Lab notes: nanobody substitutions against the chaperone NapD

The target was the chaperone NapD from Sutterella, or possibly one domain of it. NapD proteins are known for helping the nitrate reductase NapA mature.

Target sequence: MNYSSVVITLAAGAESRALKALSALEGLEVHHVDEASRRVVAVIEAETTGLEADVFERIRRTEGVIDVSLHAHYFEDEAATE

The binder was a nanobody of 125 residues, numbered here straight along the chain rather than by an antibody scheme.

Starting binder sequence: QVQLVESGGGSVQAGGSLRLSCVASGDTSNIVIVGWFRQAPGKEREGVAALNKKSGRTYYADSVKGRFTVSLDNAKNTVYLQMNSLKPEDTALYYCAAEVIPGIGSPDFGLEFYWGQGTQVTVSA

A model of the two together, with the target as the first chain:
């Protein structure tokens, strides 16, 4: 099980729709929404690095998301299973 | 912001056990992930175990899986690392670390790492 912590920036006027879509993404856990800066702190959890990257791309392609910034990434089993 | 203080390090023979503690103080409600890292001499710092404070989910490096357990006592703001079946390869300086959300409601909103000073673990053959 791997995790990545991310900061997601939302487009002005699209916050509600983007948050709804992000909350429905499998493998993404929203931790905090900052309305003033339109930024979201979230954690990506996945079994593999490849699945983790898939979640990252789904976030990036979500309507109303203008940026996804990787803060930290940790592998629990990446090196052993590849 | 957040202060982290480790304790519980020491010397032990291979096969032994130790329990590390990390007490968090300050703005602890803003912690997202808390966990343990280690650095052996001449090696890069590596992640050992971590805990998602919201979900309670735990993550482990493959080298410690099945031997180490991370846990949290929310009432005491203390994260633990139970280390069993210790090996000489586990010898390292162990750090507590937390990912924290500073600046809620301000333009400085983001994530920061906070680190403890470390506690030494030495495992002799």
């Amino acid at each position: 099980m791997n995790y990545s912590s991310v900061v997601i920036t939302l487009a002005a006027g699209a916050e509600s729709r983007a948050l709804k879509a992000l909350s429905a993404l499998e493998g993404l856990e929203v931790h905090h929404v900052d309305e003033a800066s339109r930024r979201v702190v979230a954690v990506i959890e996945a079994e593999t690095t490849g699945l983790e990257a898939d979640v990252f791309e789904r976030i990036r392609r979500t309507e109303g998301v203008i940026d996804v910034s990787l803060h930290a990434h940790y592998f629990e089993d990446e090196a052993a299973t590849e | 912001q957040v202060q982290l203080v480790e304790s519980g390090g020491g010397s032990v023979q291979a096969g032994g056990s130790l329990r590390l503690s990390c007490v968090a103080s300050g703005d602890t409600s803003n912690i997202v992930i808390v966990g343990w890292f280690r650095q052996a001499p001449g090696k890069e710092r590596e992640g050992v175990a971590a805990l998602n404070k919201k979900s309670g989910r735990t993550y482990y490096a493959d080298s410690v899986k099945g031997r180490f357990t991370v846990s949290l006592d929310n009432a005491k703001n203390t994260v633990y690392l139970q280390m069993n079946s210790l090996k000489p390869e586990d010898t390292a300086l162990y750090y507590c670390a937390a990912e924290v959300i500073p600046g809620i409601g301000s333009p400085d909103f983001g994530l920061e790492f906070y680190w403890g000073q470390g506690t030494q673990v030495t495992v002799s053959a």

All structures and all verdicts on binding in these notes were computed, the verdicts from how a structure prediction model scored the interface; nothing was measured.

The modelled site lay mostly on the target's strands, with loop residues at its edge. It mixed greasy and aromatic surface (Y3, V7, V41, Y74) with histidines (H31, H32, H71), acids (E29, E45) and a base (R39). In the starting binder, CDR2 faced the acids: R57 formed a salt bridge with target E45, N52 hydrogen-bonded to target E29 and E45, and K54 reached the backbone of target V30. CDR3 supplied most of the greasy contact, through I101, I104, F109, L111 and F113. CDR1 added V32 against target H31 and I33 against target Y3. Each step below changed the best binder so far, called the running best.

Step 1 was E99L, in CDR3. E99 hydrogen-bonded to target S5 and lay against target H71, so the substitution swapped an acid for a greasy side chain of similar size. Regarding the target, the E99L variant was predicted to be a worse binder than the running best, by a plain margin, and the starting binder stayed in place. The model gave no trustworthy placement for L99. A likely reason is that leucine's side chain cannot hydrogen-bond, leaving polar S5 without its partner.

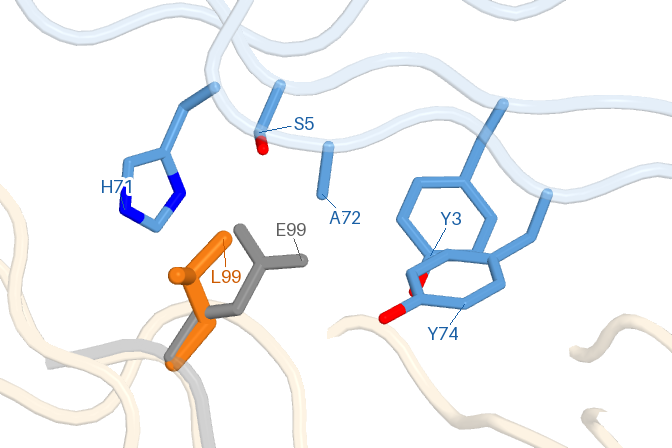
E99L laid onto the earlier pose, near target residues Y3, S5, H71, A72 and Y74, with the old side chain gray, the new one orange and the target blue. Here and below, any dashes link polar atoms that lie close in one sampled model; the text counts only contacts that most of the models share.

Step 2 was V34I, in CDR1. V34 had no steady contact with the target, and the substitution added a single carbon to a greasy side chain. Computed V34I vs. the running best; predicted outcome strongly positive for binding. V34I became the new running best and was carried into the next step. I34 still made no steady target contact, but K54 now also packed against target E29, and R57 against target M1. The effect was probably indirect, perhaps through small shifts in the binder's loops, though the contacts don't establish how.

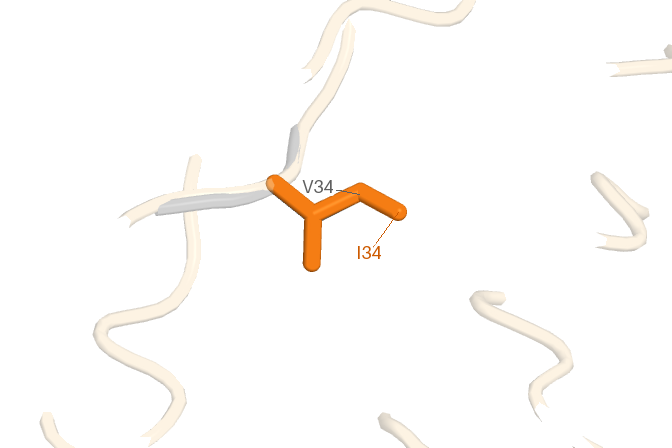
V34I in CDR1, with no target residue close enough to be drawn.

Step 3 was P107D/D108S, two neighbors in CDR3. P107 only grazed target R39, and D108 had no steady contact. The pair moved the negative charge back by one position. The P107D/D108S binding outlook: likely negative, and by a large margin, so the V34I binder was kept. D107 gained a hydrogen bond from its backbone to target R39, S108 still touched nothing steadily, and the hydrogen bond from E99 to target Y3 disappeared. That loss may have contributed, but the contacts don't account for so large a drop, and the pair alone could not say which substitution was responsible.

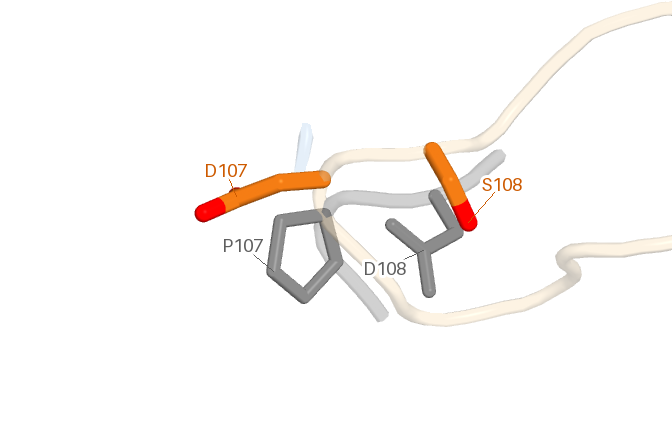
P107D/D108S in CDR3, with no target residue close enough to be drawn.

Step 4 was F109L/F113E, also in CDR3. F109 packed against target H32, D34, R39 and V41, with a backbone hydrogen bond to R39. F113 packed against target H71, A72 and Y74. One ring became a smaller greasy chain and the other became an acid. With F109L/F113E in the binder, predicted affinity for the target fell sharply, and the running best was unchanged. Neither new side chain could be placed with confidence. Two aromatic surfaces had gone at once, which plausibly cost much of the packing, but the pair did not divide the blame.

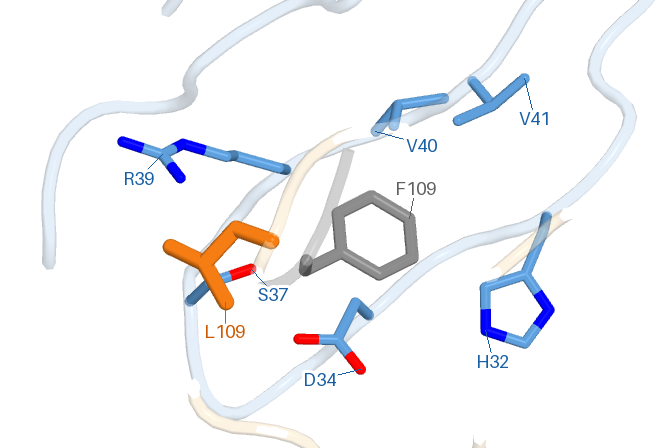
F109L from the F109L/F113E variant, laid onto the earlier pose near target residues H32, D34, S37, R39, V40 and V41.

Step 5 was D108S/F109L. D108 made no steady contact, while F109 had the broad packing and the backbone hydrogen bond described above. The target bound by this variant was predicted to associate far less readily than with the running best, which therefore stood. Neither S108 nor L109 had a dependable position in the model. Loss of the aromatic ring at 109 was a reasonable suspect, but D108S had changed too.

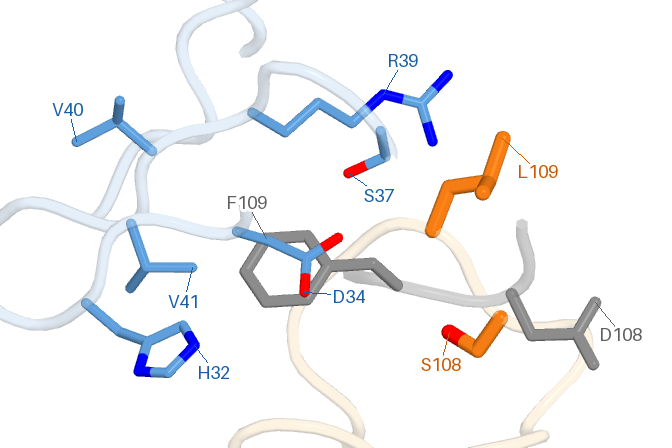
D108S/F109L laid onto the earlier pose, near target residues H32, D34, S37, R39, V40 and V41.

Step 6 was F109L alone. The question was whether leucine, greasy but smaller and without a ring, could cover the same patch of target H32, D34, R39 and V41. F109L, when placed in the running best, was predicted to shift binding to the target unfavorably, again by a large margin. The V34I binder remained the one to beat. The model could not settle L109 against the target. This isolated the position: greasiness alone seemed not to be enough, and the broad, flat ring of phenylalanine probably mattered.

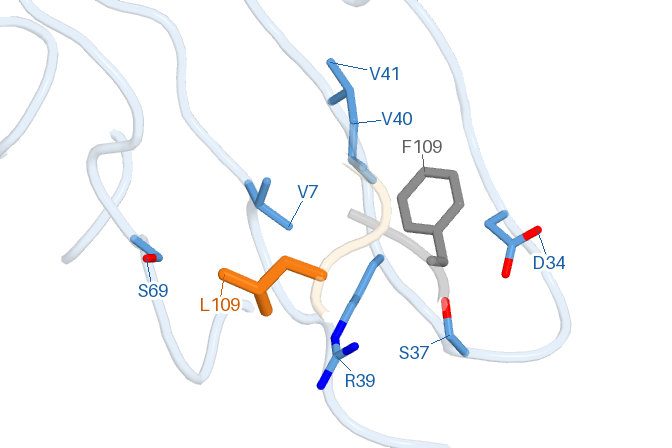
F109L alone, laid onto the earlier pose near target residues V7, D34, S37, R39, V40, V41 and S69.

Step 7 was K54D/Y59G, in CDR2. K54 packed against target E29 and H31 and hydrogen-bonded to the backbone of V30. Y59 packed against target M1, Y3, E45 and F75 and hydrogen-bonded to E45. The substitutions reversed a charge and removed a large side chain. Regarding the target, the K54D/Y59G variant was predicted to be a far worse binder than the running best, so neither change was kept. D54 held only its packing on H31. G59 made a backbone hydrogen bond to target Y3, and T58 made another, but R57 no longer packed on M1. The new bonds seemingly did not repay the lost side-chain contact. An acid at 54, near target E29, would also be expected to repel, though the two effects were not separated.

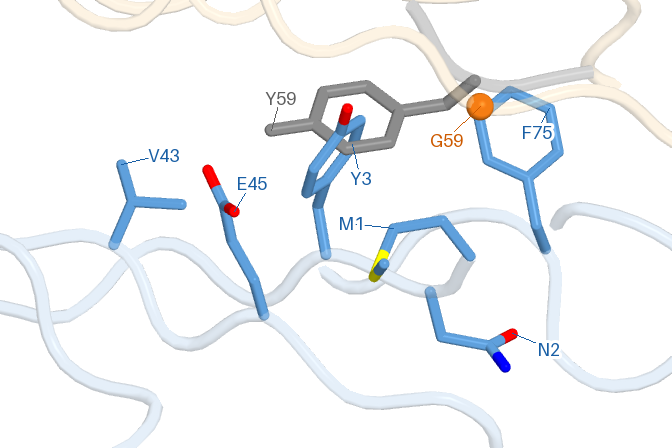
Y59G from the K54D/Y59G variant, near target residues M1, N2, Y3, V43, E45 and F75.

Step 8 was A50K/P107H. In the running best, A50 in CDR2 packed against target F75, and P107 in CDR3 just brushed R39. The substitutions put a long charged chain at 50 and an aromatic, polar one at 107. Computed A50K/P107H vs. the running best; predicted outcome strongly negative for binding. The running best carried on unaltered. No reliable placement emerged for either K50 or H107. Lysine's length and charge may have suited the greasy contact with F75 poorly, but the pair left the cause open.

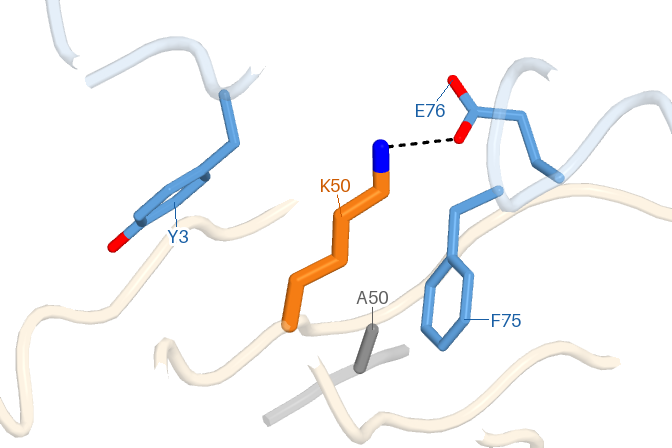
A50K from the A50K/P107H variant, near target residues Y3, F75 and E76.

Step 9 was V32I/I101V. V32 in CDR1 packed against target H31, and I101 in CDR3 packed against target H32 and V41. One side chain grew by a carbon and the other shrank by one, both staying greasy. The V32I/I101V binding outlook: likely negative, by a large margin, and the V34I binder was retained. I32 still packed on H31, and V101 still packed on H32 and V41. With the listed contacts unchanged, they offered no explanation, and the result could not be assigned to either position.

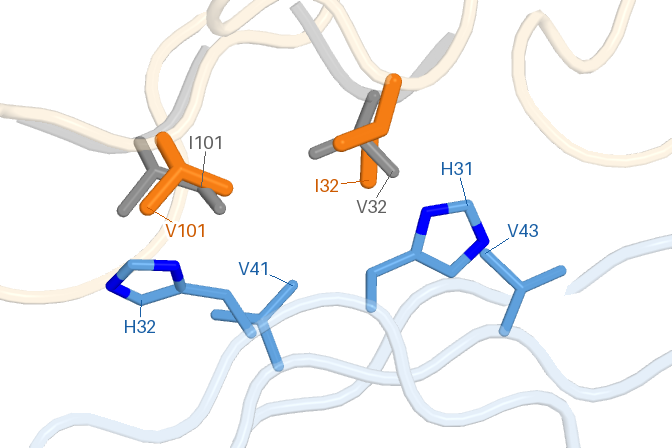
V32I/I101V, near target residues H31, H32, V41 and V43.

Step 10 was I33W, in CDR1. I33 packed against target Y3, and tryptophan would bring a much larger aromatic surface to the same place. With I33W in the binder, predicted affinity for the target fell by a large margin, so I33 was restored. The new ring system had no confident position. A plausible reading is that the space beside Y3 suited isoleucine and had too little room for tryptophan.

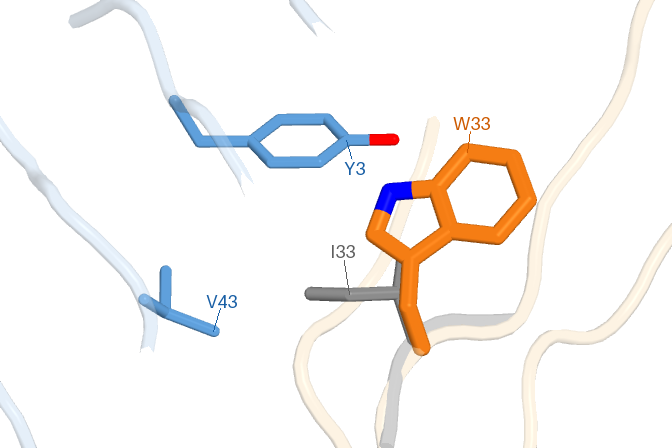
I33W laid onto the earlier pose, near target residues Y3 and V43.

Step 11 was D108S alone. D108 had no steady target contact, so this tested a small, neutral residue in place of an acid at the tip of CDR3. The target bound by the D108S variant was predicted to associate less readily than with the running best, a plain loss rather than a large one. D108 was kept. S108 did no more than skim target R39. The loss of a negative charge near that positive residue may have mattered, though no steady contact with D108 had been seen to prove it.

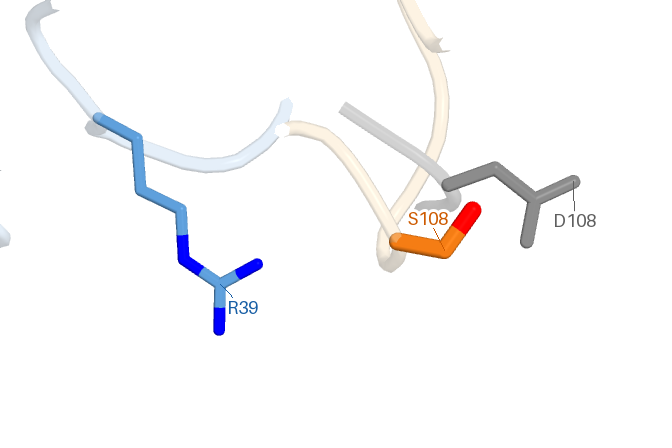
D108S, near target residue R39.

Step 12 was R57Y, in CDR2. R57 packed against target M1 and formed a salt bridge with target E45. Tyrosine offered a ring and a hydroxyl but no positive charge. R57Y, when placed in the running best, was predicted to shift binding unfavorably and by a large margin, leaving the running best as it was. Y57 could not be positioned with confidence. The likely cost was the salt bridge, since tyrosine cannot replace arginine's charge opposite E45.

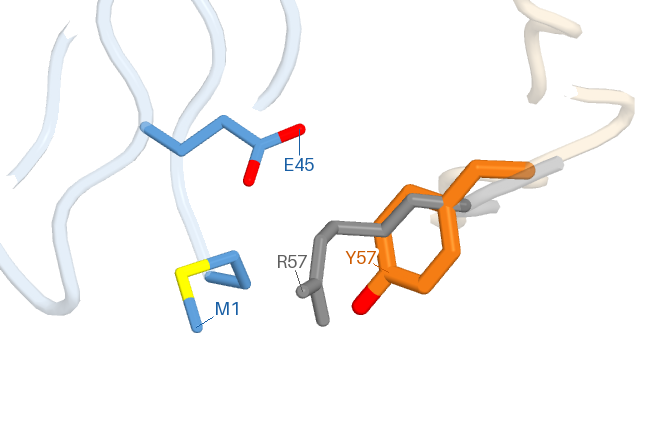
R57Y, near target residues M1 and E45.

Step 13 was I104Q, in CDR3. I104 packed against target H32, and glutamine would keep a similar length while making the end of the side chain polar. Regarding the target, the I104Q variant was predicted to be a far worse binder than the running best, and I104 stayed. Q104 had no settled pose. The greasy contact with H32 was probably poorly served by a polar amide.

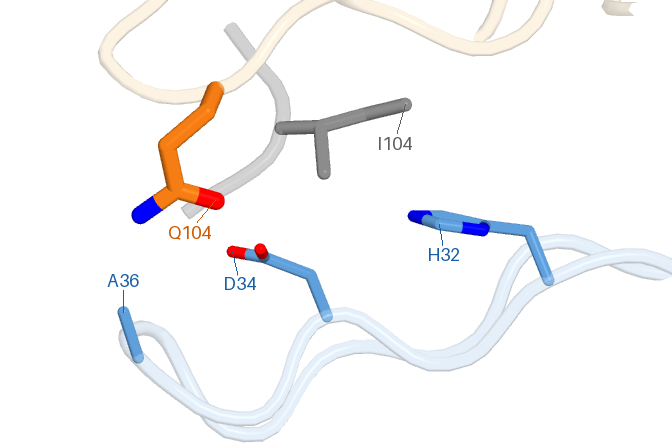
I104Q, near target residues H32, D34 and A36.

Step 14 was Y59H, in CDR2. Y59 packed against target M1, Y3, E45 and F75 and hydrogen-bonded to E45. Histidine kept a ring, but a smaller one. Computed Y59H vs. the running best; predicted outcome strongly negative for binding, and Y59 was retained. H59 still packed against M1, Y3 and F75, and its side chain hydrogen-bonded to the backbone of M1. Its packing and hydrogen bond with E45 were gone, however, as was the packing of R57 on M1. The lost contact with E45 was the likeliest reason.

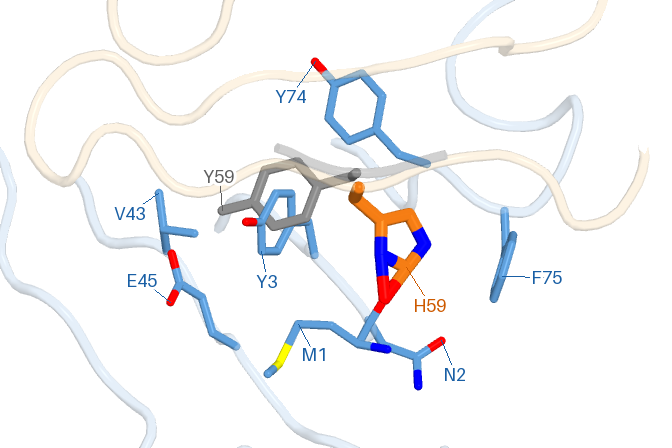
Y59H, near target residues M1, N2, Y3, V43, E45, Y74 and F75.

Step 15 was F113L, in CDR3, which tested this position without any change at 109. F113 packed against target H71, A72 and Y74. The F113L binding outlook: likely negative, by a large margin, so the running best did not move. L113 made only marginal contact with Y74, R57 lost its packing on M1, and E99 lost its hydrogen bond to Y3. The smaller, ringless side chain probably could not cover the surface that phenylalanine had.

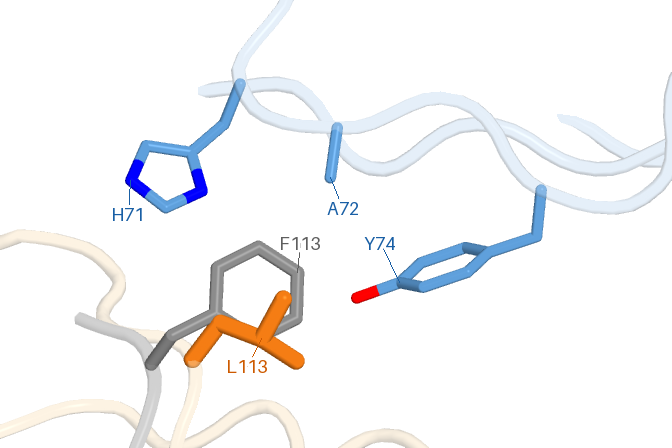
F113L, near target residues H71, A72 and Y74.

Step 16 was G105H, in CDR3. G105 made a backbone hydrogen bond to target D34, and the substitution gave this bare position a bulky side chain. With G105H in the binder, predicted affinity for the target fell, plainly but not drastically, and G105 remained. H105 only grazed D34, and the backbone hydrogen bond was no longer seen. The added bulk may have kept the loop from sitting as closely as before.

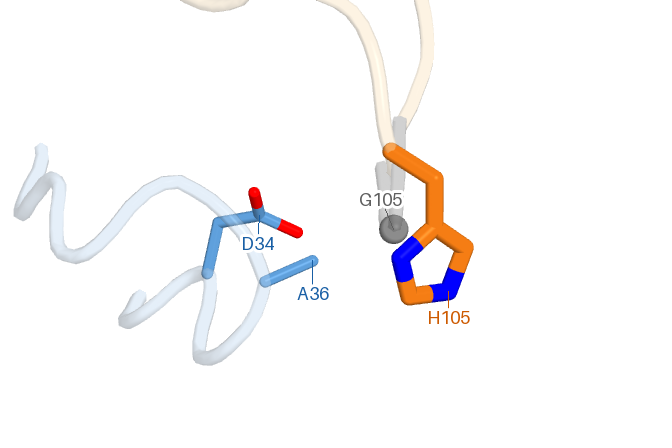
G105H, near target residues D34 and A36.

Step 17 was K54A/F109L, joining CDR2 and CDR3. K54 packed against target E29 and H31 and hydrogen-bonded to the backbone of V30, while F109 covered H32, D34, R39 and V41. The target bound by this variant was predicted to associate far less readily than with the running best, which was kept. Neither A54 nor L109 had a dependable pose. F109L alone had already given a large predicted loss, so this step said little about what K54A added.

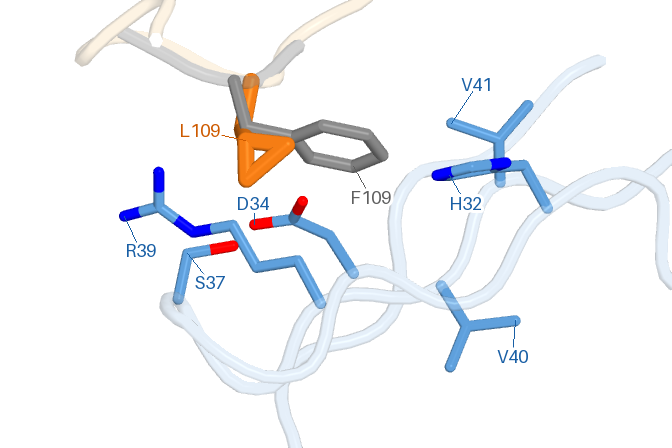
F109L from the K54A/F109L variant, laid onto the earlier pose near target residues H32, D34, S37, R39, V40 and V41.

Step 18 was P102V/P107D, both in CDR3. P102 had no steady target contact, and P107 merely touched R39. Each substitution removed a proline, and the second brought in an acid, this time with D108 left in place. P102V/P107D, when placed in the running best, was predicted to shift binding to the target favorably and by a large margin. Both substitutions were carried forward alongside V34I as the new running best. V102 still had no steady contact, while D107 made a backbone hydrogen bond to R39. That bond, and a negative charge near R39, may have helped, but the same bond had appeared in the unfavorable P107D/D108S variant, and the share due to P102V was unknown.

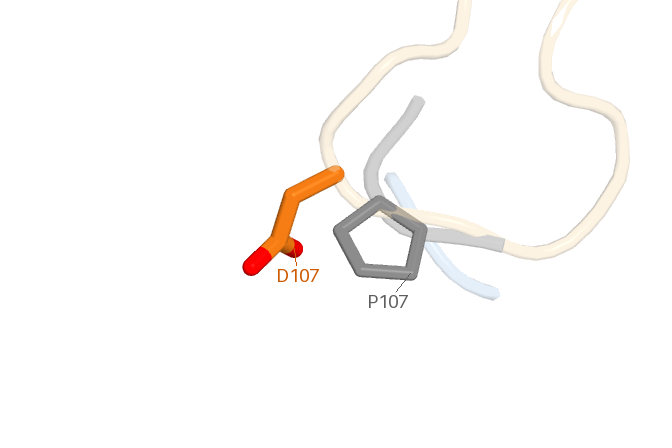
P107D from the P102V/P107D variant, with no target residue close enough to be drawn.

Step 19 was L111S, in CDR3. L111 packed against target V7, V41 and H71 and made a backbone hydrogen bond to H71. Serine was smaller and polar. Regarding the target, the L111S variant was predicted to be a far worse binder than the running best, and L111 was kept. S111 had only slight contact with S5 and H71. E99 and F113 also lost their contacts with H71, though F109 gained packing on V40. A small polar side chain probably could not fill the greasy space beside V7 and V41.

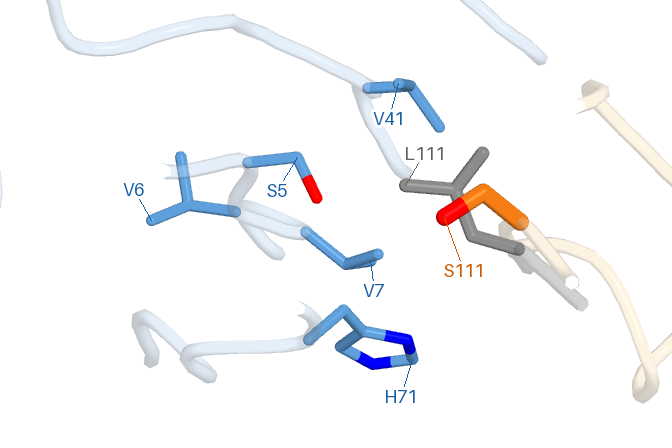
L111S, near target residues S5, V6, V7, V41 and H71.

The overall best was therefore the binder from step 18, carrying V34I/P102V/P107D and predicted to bind far better than the starting one.

Final binder sequence: QVQLVESGGGSVQAGGSLRLSCVASGDTSNIVIIGWFRQAPGKEREGVAALNKKSGRTYYADSVKGRFTVSLDNAKNTVYLQMNSLKPEDTALYYCAAEVIVGIGSDDFGLEFYWGQGTQVTVSA

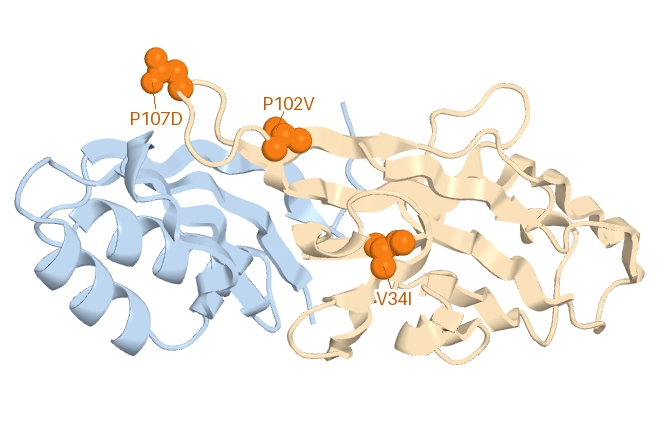
The whole final complex, with the target pale blue, the binder pale orange and the V34I, P102V and P107D side chains as orange spheres.

Taken together, the predictions favor a binder that sets a greasy, largely aromatic CDR3 across the target's strands and a polar, positively charged CDR2 against its acids. In CDR3, F109 and F113 should stay phenylalanine: leucine alone was predicted to be far worse at either place. L111 should stay large and greasy beside target V7, V41 and H71. I104 also seems better greasy than polar, although its packing on H32 was not among the steady contacts of the final model. E99 is best kept for its hydrogen bonds to target Y3, S5 and H71, and G105 is best left without a side chain near D34.

In CDR2, R57 suits target E45 through its charge, and Y59 suits the surface around M1, Y3, E45 and F75 as a full tyrosine, since histidine fell well short. K54 makes sensible contacts with E29, H31 and the backbone of V30, but it was only ever changed together with another residue, so its own weight is unproven. The same caution covers A50, where lysine failed in a pair. In CDR1, I33 fits beside target Y3 and tryptophan is best avoided. V32 and I101 are safest left alone, because changing both was unfavorable for reasons the contacts don't show.

Residues without steady target contact still deserve attention. V34I was predicted to help greatly on its own, and D108 was better kept than changed to serine. P107D looks promising near target R39 when D108 is retained and P102V is present, but its separate effect was never tested.